Researcher: The binder, a nanobody, covers a stretch of strands and adjoining loops where hydrophobic side chains lie among acidic ones. The target is a DUF971 family protein from Ilumatobacter.

Target sequence: MSAGDVVGIEVERDSHMAVTFDDDVTVRYGVGELRLACPCATCVGRRNAGESVSPAVERGELVSITDAALAGAFGINLDWSDGHRTGIYAWTYLREAFDTGRLGTAA

Starting nanobody: QVQLVESGGGLVQAGGSLRLSCAASGFISSIGIMAWYRQAPGKEREWVAAIRTGGGITRYADSVKGRFTISRDNAKNTVYLQMNSLKPEDTAVYYCNVFNNDYDGLAEQYWGQGTQVTVSA

Predicted starting complex, target first:
Amino acid sequence: MSAGDVVGIEVERDSHMAVTFDDDVTVRYGVGELRLACPCATCVGRRNAGESVSPAVERGELVSITDAALAGAFGINLDWSDGHRTGIYAWTYLREAFDTGRLGTAA
Amino acid sequence: QVQLVESGGGLVQAGGSLRLSCAASGFISSIGIMAWYRQAPGKEREWVAAIRTGGGITRYADSVKGRFTISRDNAKNTVYLQMNSLKPEDTAVYYCNVFNNDYDGLAEQYWGQGTQVTVSA
């Protein structure tokens, strides 16, 4: 598994994360969609079972990024205002989700 | 806490050169990215070039490849953008950005105030 190189990261905590990949593609990921797409084992399990990953987001409540930590060159760990903090978003995960139309918008 | 100060902008004729500097105060860890962005009037801010804080790997937007060079003086905590063969399309406010893990392990994002570059035809 190869990690996509990331060359720019912009975080607007209440709105989105914008990621620039090394092929000069910038993708904006909304905070709501990122929270619902959290790749941690708990959230994956809930999605696979058809359960709510975040009731707050599904009710239309605002969620925000409260903290972040880069995981080397691999990805980014995001902490959320609803207390969820176990997701590490690999850059390859985010890129594949964009390429398949599942997450993100071209910026 | 990091503060970023850009300098080196100005007015230059097409084909000319400028060197931008971004002086960082504070800790910049080896896990992160230092980058230049620019914003032209009426356009969204766009990424221009980046250098990783660990290892010094550089990358460039297609529109500036071969004309711009990013470099870093680690001892002075300063990032440079050498801009050659400038075109009117390069006219913008240039912003320095750092996104990196601080010594507490949490990532922080820092922006400078920007420096104006104007390239006349």

How should I read what follows?

Modeller: Every structure and binding effect here is a computed prediction, not an experimental finding. Numbering runs sequentially along each chain, with no antibody scheme. All substitutions are in the binder, and each round is compared with the current lead, initially the starting design.

Researcher: Round one is I31N/G55S/Q109G. In the binder, Ile31 of CDR1 rests on target Leu70, Gly55 of CDR2 has no steady contact, and Gln109 of CDR3 hydrogen-bonds to target Val11's backbone. What happens?

Modeller: A predicted loss. Asn31 bonds to target Gly72's backbone, while Ser55 and Gly109 make no steady contact. Binder Tyr37 and Tyr103 pick up contacts, but Phe99, Asn101 and Leu106 lose their links to target Val11, Leu70's backbone and Asp67, respectively. That loosening of CDR3 may outweigh the additions.

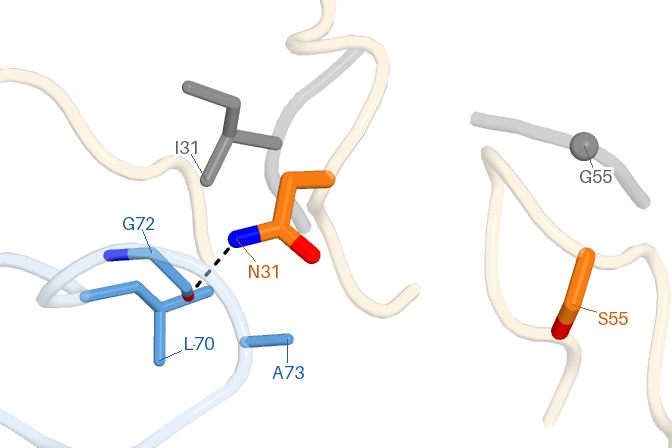
I31N/G55S near target Leu70, Gly72 and Ala73, with old side chains gray, new ones orange and target residues blue. Dashes in these pictures mark polar contacts in a single prediction; a bond that most other predictions lack is treated as absent in the text.

Researcher: What about I33Y/A50F? Ile33 in CDR1 lies against target Val6, Val7 and Ile9, and Ala50 in CDR2 against Val7.

Modeller: The predicted loss is large, and the binder has no reliable placement. Two aromatic rings probably crowd a patch that suits smaller side chains.

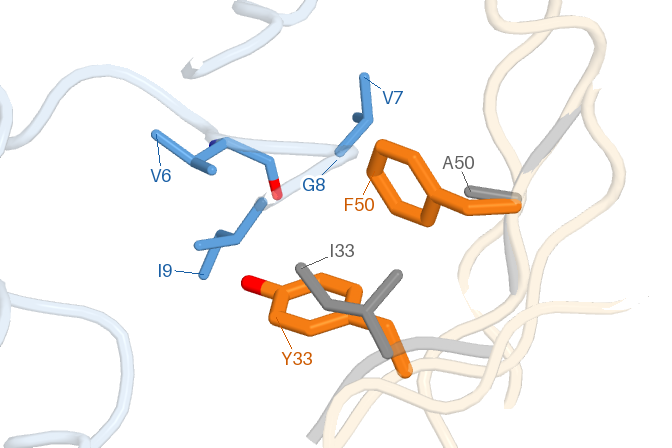
I33Y/A50F overlaid on the lead's pose, with target Val6, Val7 and Ile9.

Researcher: And I31N alone, replacing the isoleucine on target Leu70?

Modeller: It gives a large predicted loss, with no dependable pose. Giving up hydrophobic contact may be costly here, though that doesn't explain why round one, which includes this substitution, suffers less.

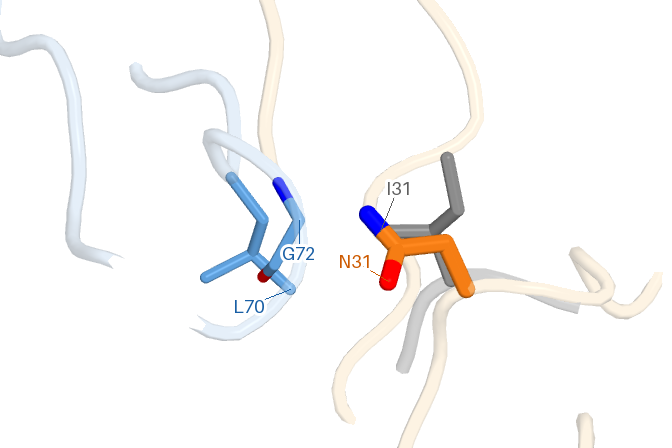
I31N overlaid on the lead's pose, with target Leu70 and Gly72.

Researcher: Next is F99M/E108Q in CDR3. Phe99 sits among target Ile9, Val11, Leu70 and Ile76, while Glu108 grazes target Arg13.

Modeller: Again a large predicted loss, leaving the pose uncertain. Flexible methionine may fill that hydrophobic cluster less well than a ring, but the charge removed near Arg13 could also matter.

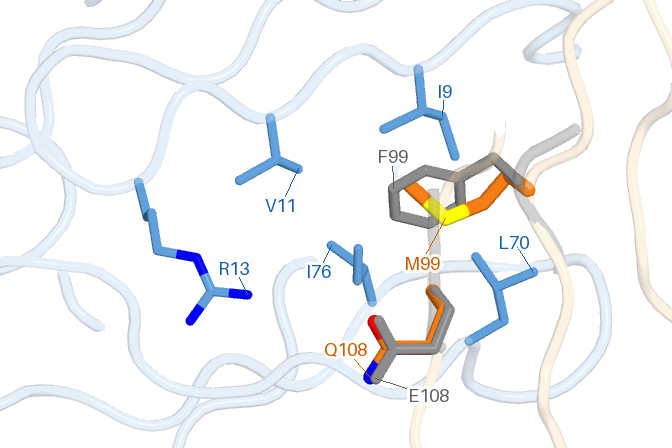
F99M/E108Q with target Ile9, Val11, Arg13, Leu70 and Ile76.

Researcher: How does F99I/L106E fare? It changes the same phenylalanine and CDR3's Leu106, which leans on target Asp67.

Modeller: It brings a large predicted loss and no trustworthy complex. Isoleucine is smaller than phenylalanine, and glutamate would put a negative charge beside Asp67. Either could be responsible.

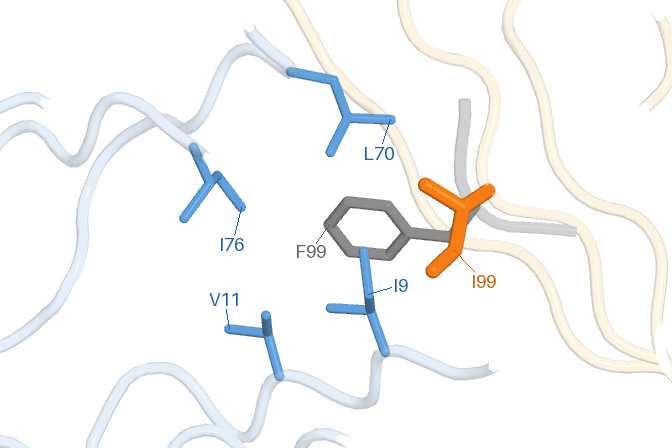
F99I overlaid on the lead's pose, with target Ile9, Val11, Leu70 and Ile76.

Researcher: Take I31N/G55S/L106H, with Ile31 on target Leu70, Gly55 free and Leu106 on target Asp67.

Modeller: This is a predicted gain, and it becomes the current lead. Asn31 touches target Gly72, Ser55 stays free, and His106 both packs against Asp67 and hydrogen-bonds to it. A hydrogen-bond donor plausibly suits a carboxylate better than leucine does, though L106H never appears alone.

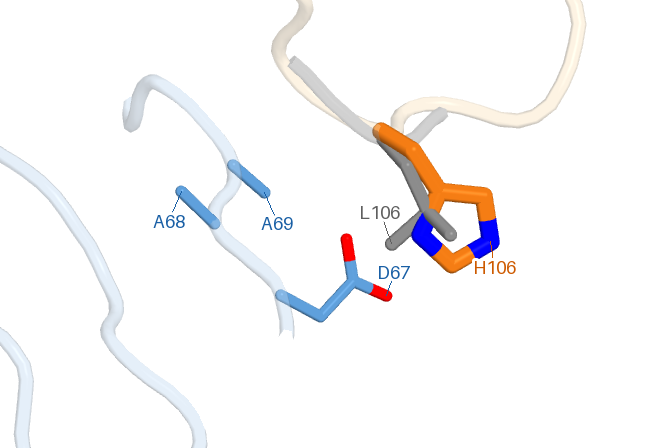
L106H with target Asp67, Ala68 and Ala69.

Researcher: Then R52K in CDR2? In the current lead, Arg52 bonds to target Val6's backbone.

Modeller: Lysine yields a predicted gain and is carried forward. It keeps that bond and forms a salt bridge with target Asp5, which arginine makes in the starting design but not in the design just before this round. Lysine's compact charged tip may serve both partners more easily here.

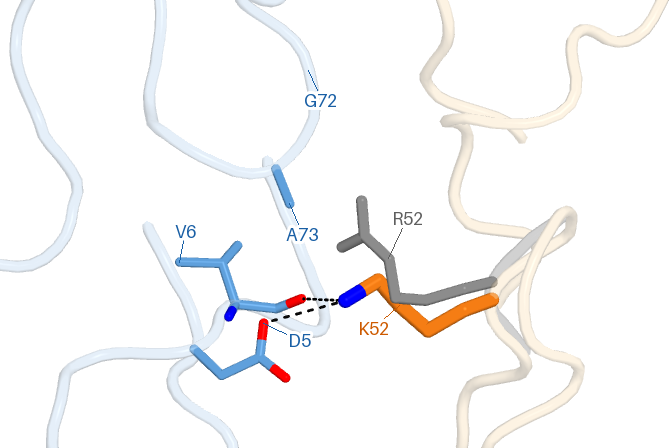
R52K with target Asp5, Val6, Gly72 and Ala73.

Researcher: What does Y103E/Q109G do? In CDR3, Tyr103 has no lasting contact, and Gln109 bonds to target Val11's backbone.

Modeller: The pair produces a predicted gain and joins the current lead. Neither new residue holds the target steadily, although binder Asn31 now packs against target Leu70. The contacts don't really explain the gain, but the Gln109 bond appears dispensable here.

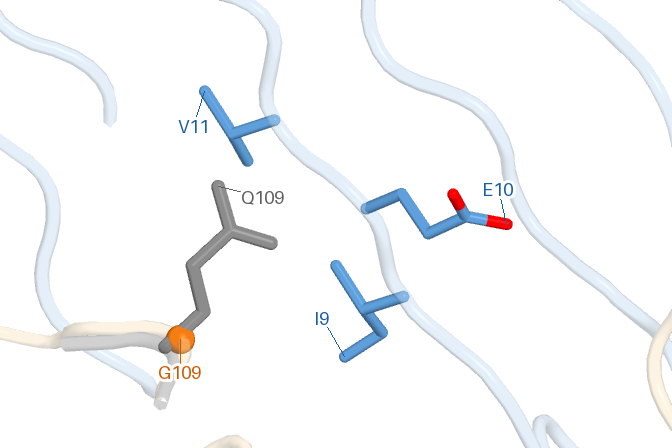
Q109G with target Ile9, Glu10 and Val11.

Researcher: Now F99I by itself, where the ring meets target Ile9, Val11, Leu70 and Ile76?

Modeller: A large predicted loss follows. Ile99 reaches only Ile9. With the substitution isolated, it seems hydrophobicity is insufficient without the ring's reach across the cluster.

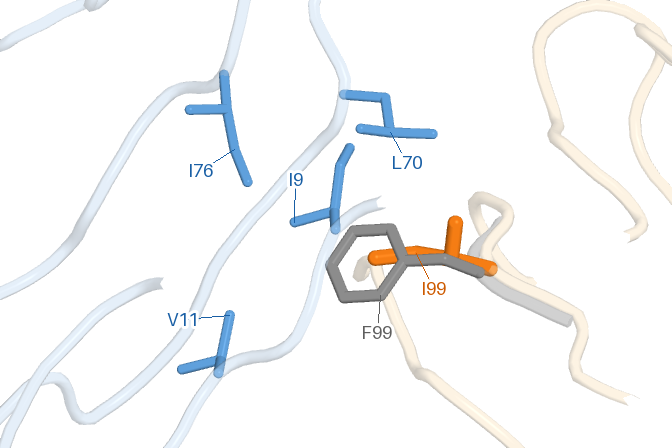
F99I with target Ile9, Val11, Leu70 and Ile76.

Researcher: Consider N31Y/I33V. Asn31 now touches target Leu70 and bonds to Gly72's backbone, and Ile33 spans target Val6, Val7 and Ile9.

Modeller: That comes out as a predicted loss. Tyr31 only packs on Gly72, and Val33 only on Val7. The missing hydrogen bond and the shorter hydrophobic reach could both contribute.

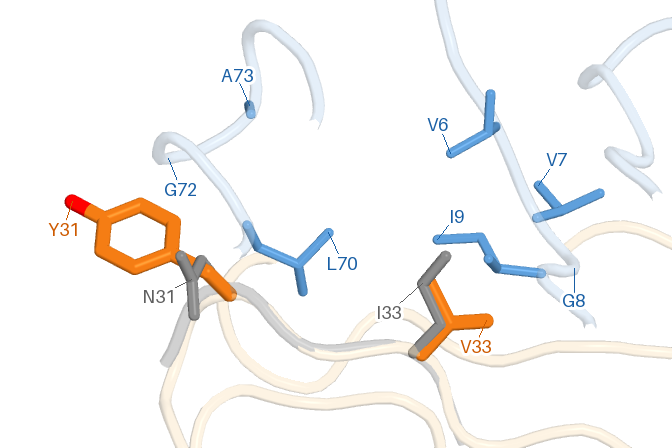
N31Y/I33V with target Val6, Val7, Ile9, Leu70 and Gly72.

Researcher: And N31S/G32Y/K52L? Asn31 has those same contacts, neighboring Gly32 brushes target Leu70, and Lys52 engages target Asp5 and Val6.

Modeller: No convincing pose emerges, and the predicted loss is large. Leucine cannot make either of lysine's polar interactions, serine is shorter than asparagine, and tyrosine may crowd the loop. Their effects can't be separated.

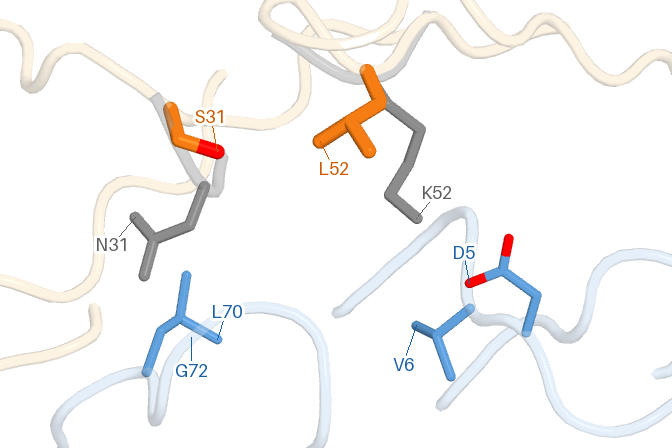
N31S/K52L overlaid on the lead's pose, with target Asp5, Val6, Leu70 and Gly72.

Researcher: What of I33Q/R59Y? Ile33 covers its three hydrophobic partners, while CDR2's Arg59 packs on target Val7 and Asp22 and forms a salt bridge with the latter.

Modeller: The result is a large predicted loss, with the binding geometry unresolved. A polar amide is probably a poor match for Ile33's hydrophobic patch, though tyrosine may share the blame.

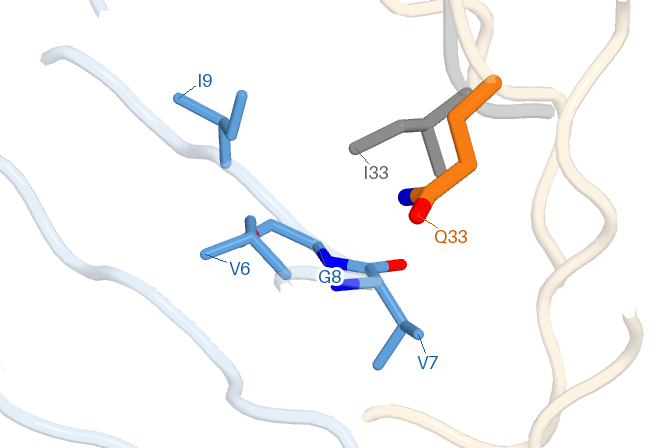
I33Q overlaid on the lead's pose, with target Val6, Val7 and Ile9.

Researcher: How about G32L/K52R/N100W? Gly32 and CDR3's Asn100 only skim target Leu70, and Lys52 holds target Asp5 and Val6.

Modeller: Together they cause a large predicted loss. Leu32 finds no steady partner, Trp100 still hardly touches Leu70, and binder Asn31 loses its packing there. Arg52 keeps the Val6 bond without the Asp5 bridge. The added bulk seems to buy nothing, and the reversal at 52 agrees with round seven.

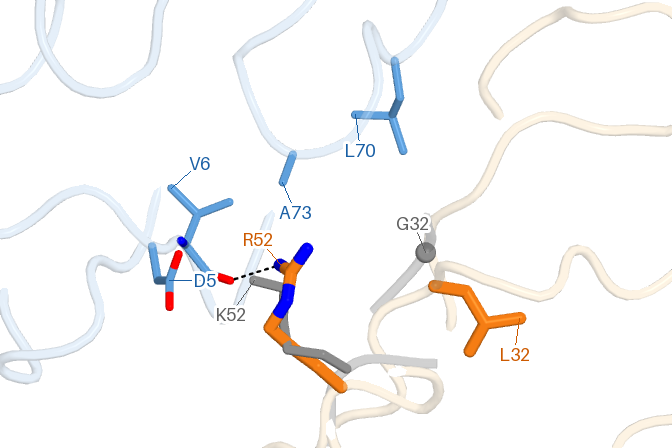
G32L/K52R with target Asp5, Val6, Leu70 and Ala73.

Researcher: Next, R59Q/N101K. Arg59 contacts target Val7 and Asp22, while Asn101 in CDR3 packs on target Leu70 and bonds to its backbone.

Modeller: Here the prediction is a large loss, without a credible pose. Lysine may be too long to reproduce Asn101's bond, and glutamine may cover Val7 poorly.

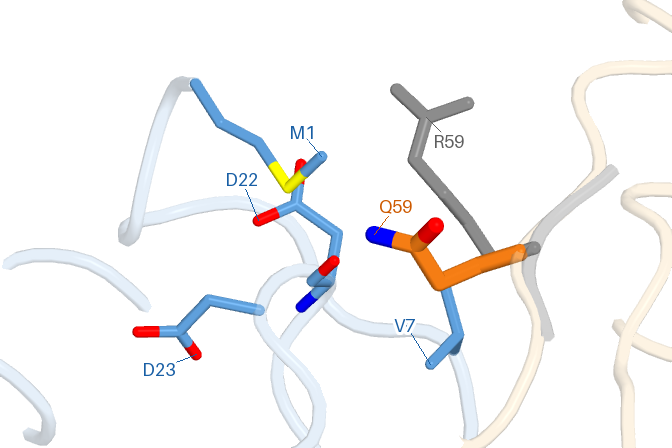
R59Q overlaid on the lead's pose, with target Val7, Asp22 and Asp23.

Researcher: And N31L/I33V, again changing the asparagine at target Leu70 and Gly72 and the isoleucine over Val6, Val7 and Ile9?

Modeller: It registers a predicted loss. Leu31 touches only Gly72, and Val33 only Val7. This mirrors round ten, so the shared valine is a suspect, but both variants also give up Asn31's bond.

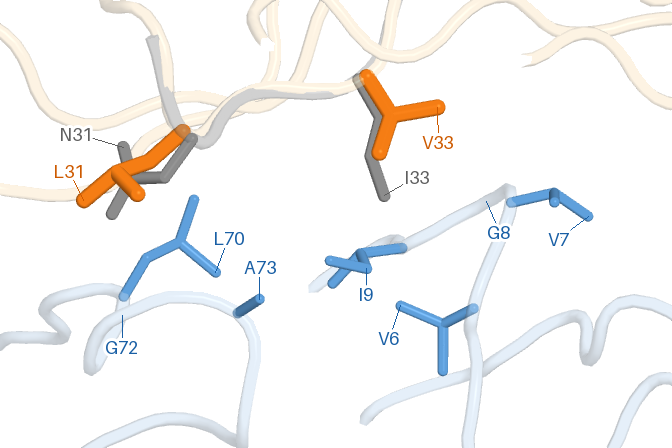
N31L/I33V with target Val6, Val7, Ile9, Leu70 and Gly72.

Researcher: What happens with R59F/N100S? Arg59 has its Val7 packing and Asp22 salt bridge, and Asn100 lies at the edge of target Leu70.

Modeller: A predicted gain makes this the current lead. Phe59 packs on target Val7 and Asp22 with no salt bridge, and Ser100 remains marginal. The ring may cover Val7 better, although serine could contribute. The similar tyrosine in round twelve came with I33Q, so that loss says little against a ring.

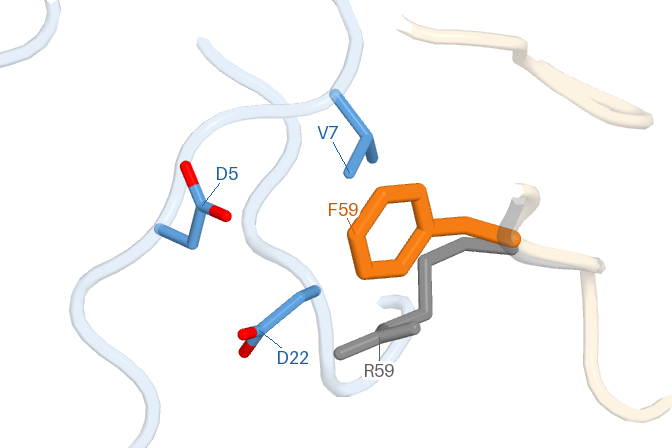
R59F with target Asp5, Val7 and Asp22.

Researcher: Then N31I/N101Q/A107V? Asn31 and Asn101 bond to the backbones of target Gly72 and Leu70, respectively, and both touch Leu70. CDR3's Ala107 lies on target Ala68 and Ala69, pairing backbone to backbone with Ala68.

Modeller: The predicted loss is large, and the pose is unreliable. Isoleucine cannot make Asn31's side-chain hydrogen bonds, glutamine lengthens the amide's reach, and branched valine may disturb the close backbone pairing. None is isolated.

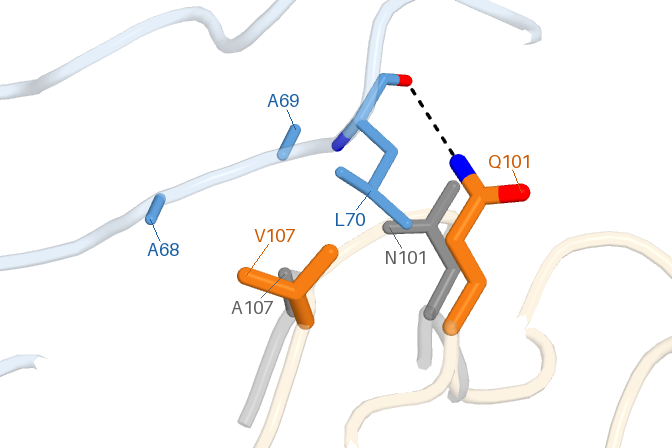
N101Q/A107V with target Ala68, Ala69 and Leu70.

Researcher: Which design comes out best overall?

Modeller: The one from round sixteen, carrying I31N/R52K/G55S/R59F/N100S/Y103E/L106H/Q109G. It shows a large predicted gain over the start, with a confidently modelled interface.

Final sequence: QVQLVESGGGLVQAGGSLRLSCAASGFISSNGIMAWYRQAPGKEREWVAAIKTGSGITFYADSVKGRFTISRDNAKNTVYLQMNSLKPEDTAVYYCNVFSNDEDGHAEGYWGQGTQVTVSA

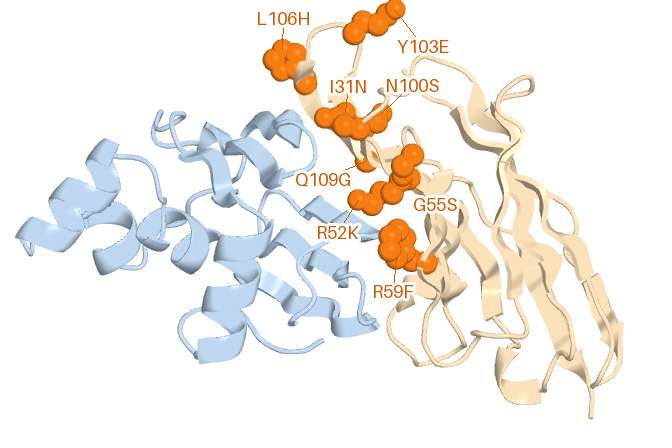
The whole final complex, with the target pale blue, the binder pale orange and side chains that differ from the start as orange spheres.

Researcher: So what does this target want from a binder?

Modeller: The predictions favor a hydrophobic center: binder Phe99 spanning target Ile9, Val11, Leu70 and Ile76, with Ile33, small Ala50 and Phe59 around target Val7. They favor polar partners around it: Lys52 for target Asp5 and Val6, His106 for Asp67, and Asn101 for Leu70's backbone, with compact Ala107 against Ala68. Asn31 fits beside target Gly72, but only in combination with other substitutions.

The modelled interface also uses unchanged framework residues: Trp47 on target Val7, and Tyr37, Arg45 and Trp111 at target Glu10. Binder Glu44 and Glu108 form salt bridges with target Arg28 and Arg13.

The clearest thing to avoid is shrinking Phe99. On evidence from combined substitutions, the predictions also disfavor shorter, polar or aromatic replacements for Ile33, added bulk at binder positions 32, 50 and 107, a longer side chain at 101, an uncharged residue at 52, and an acid facing target Asp67.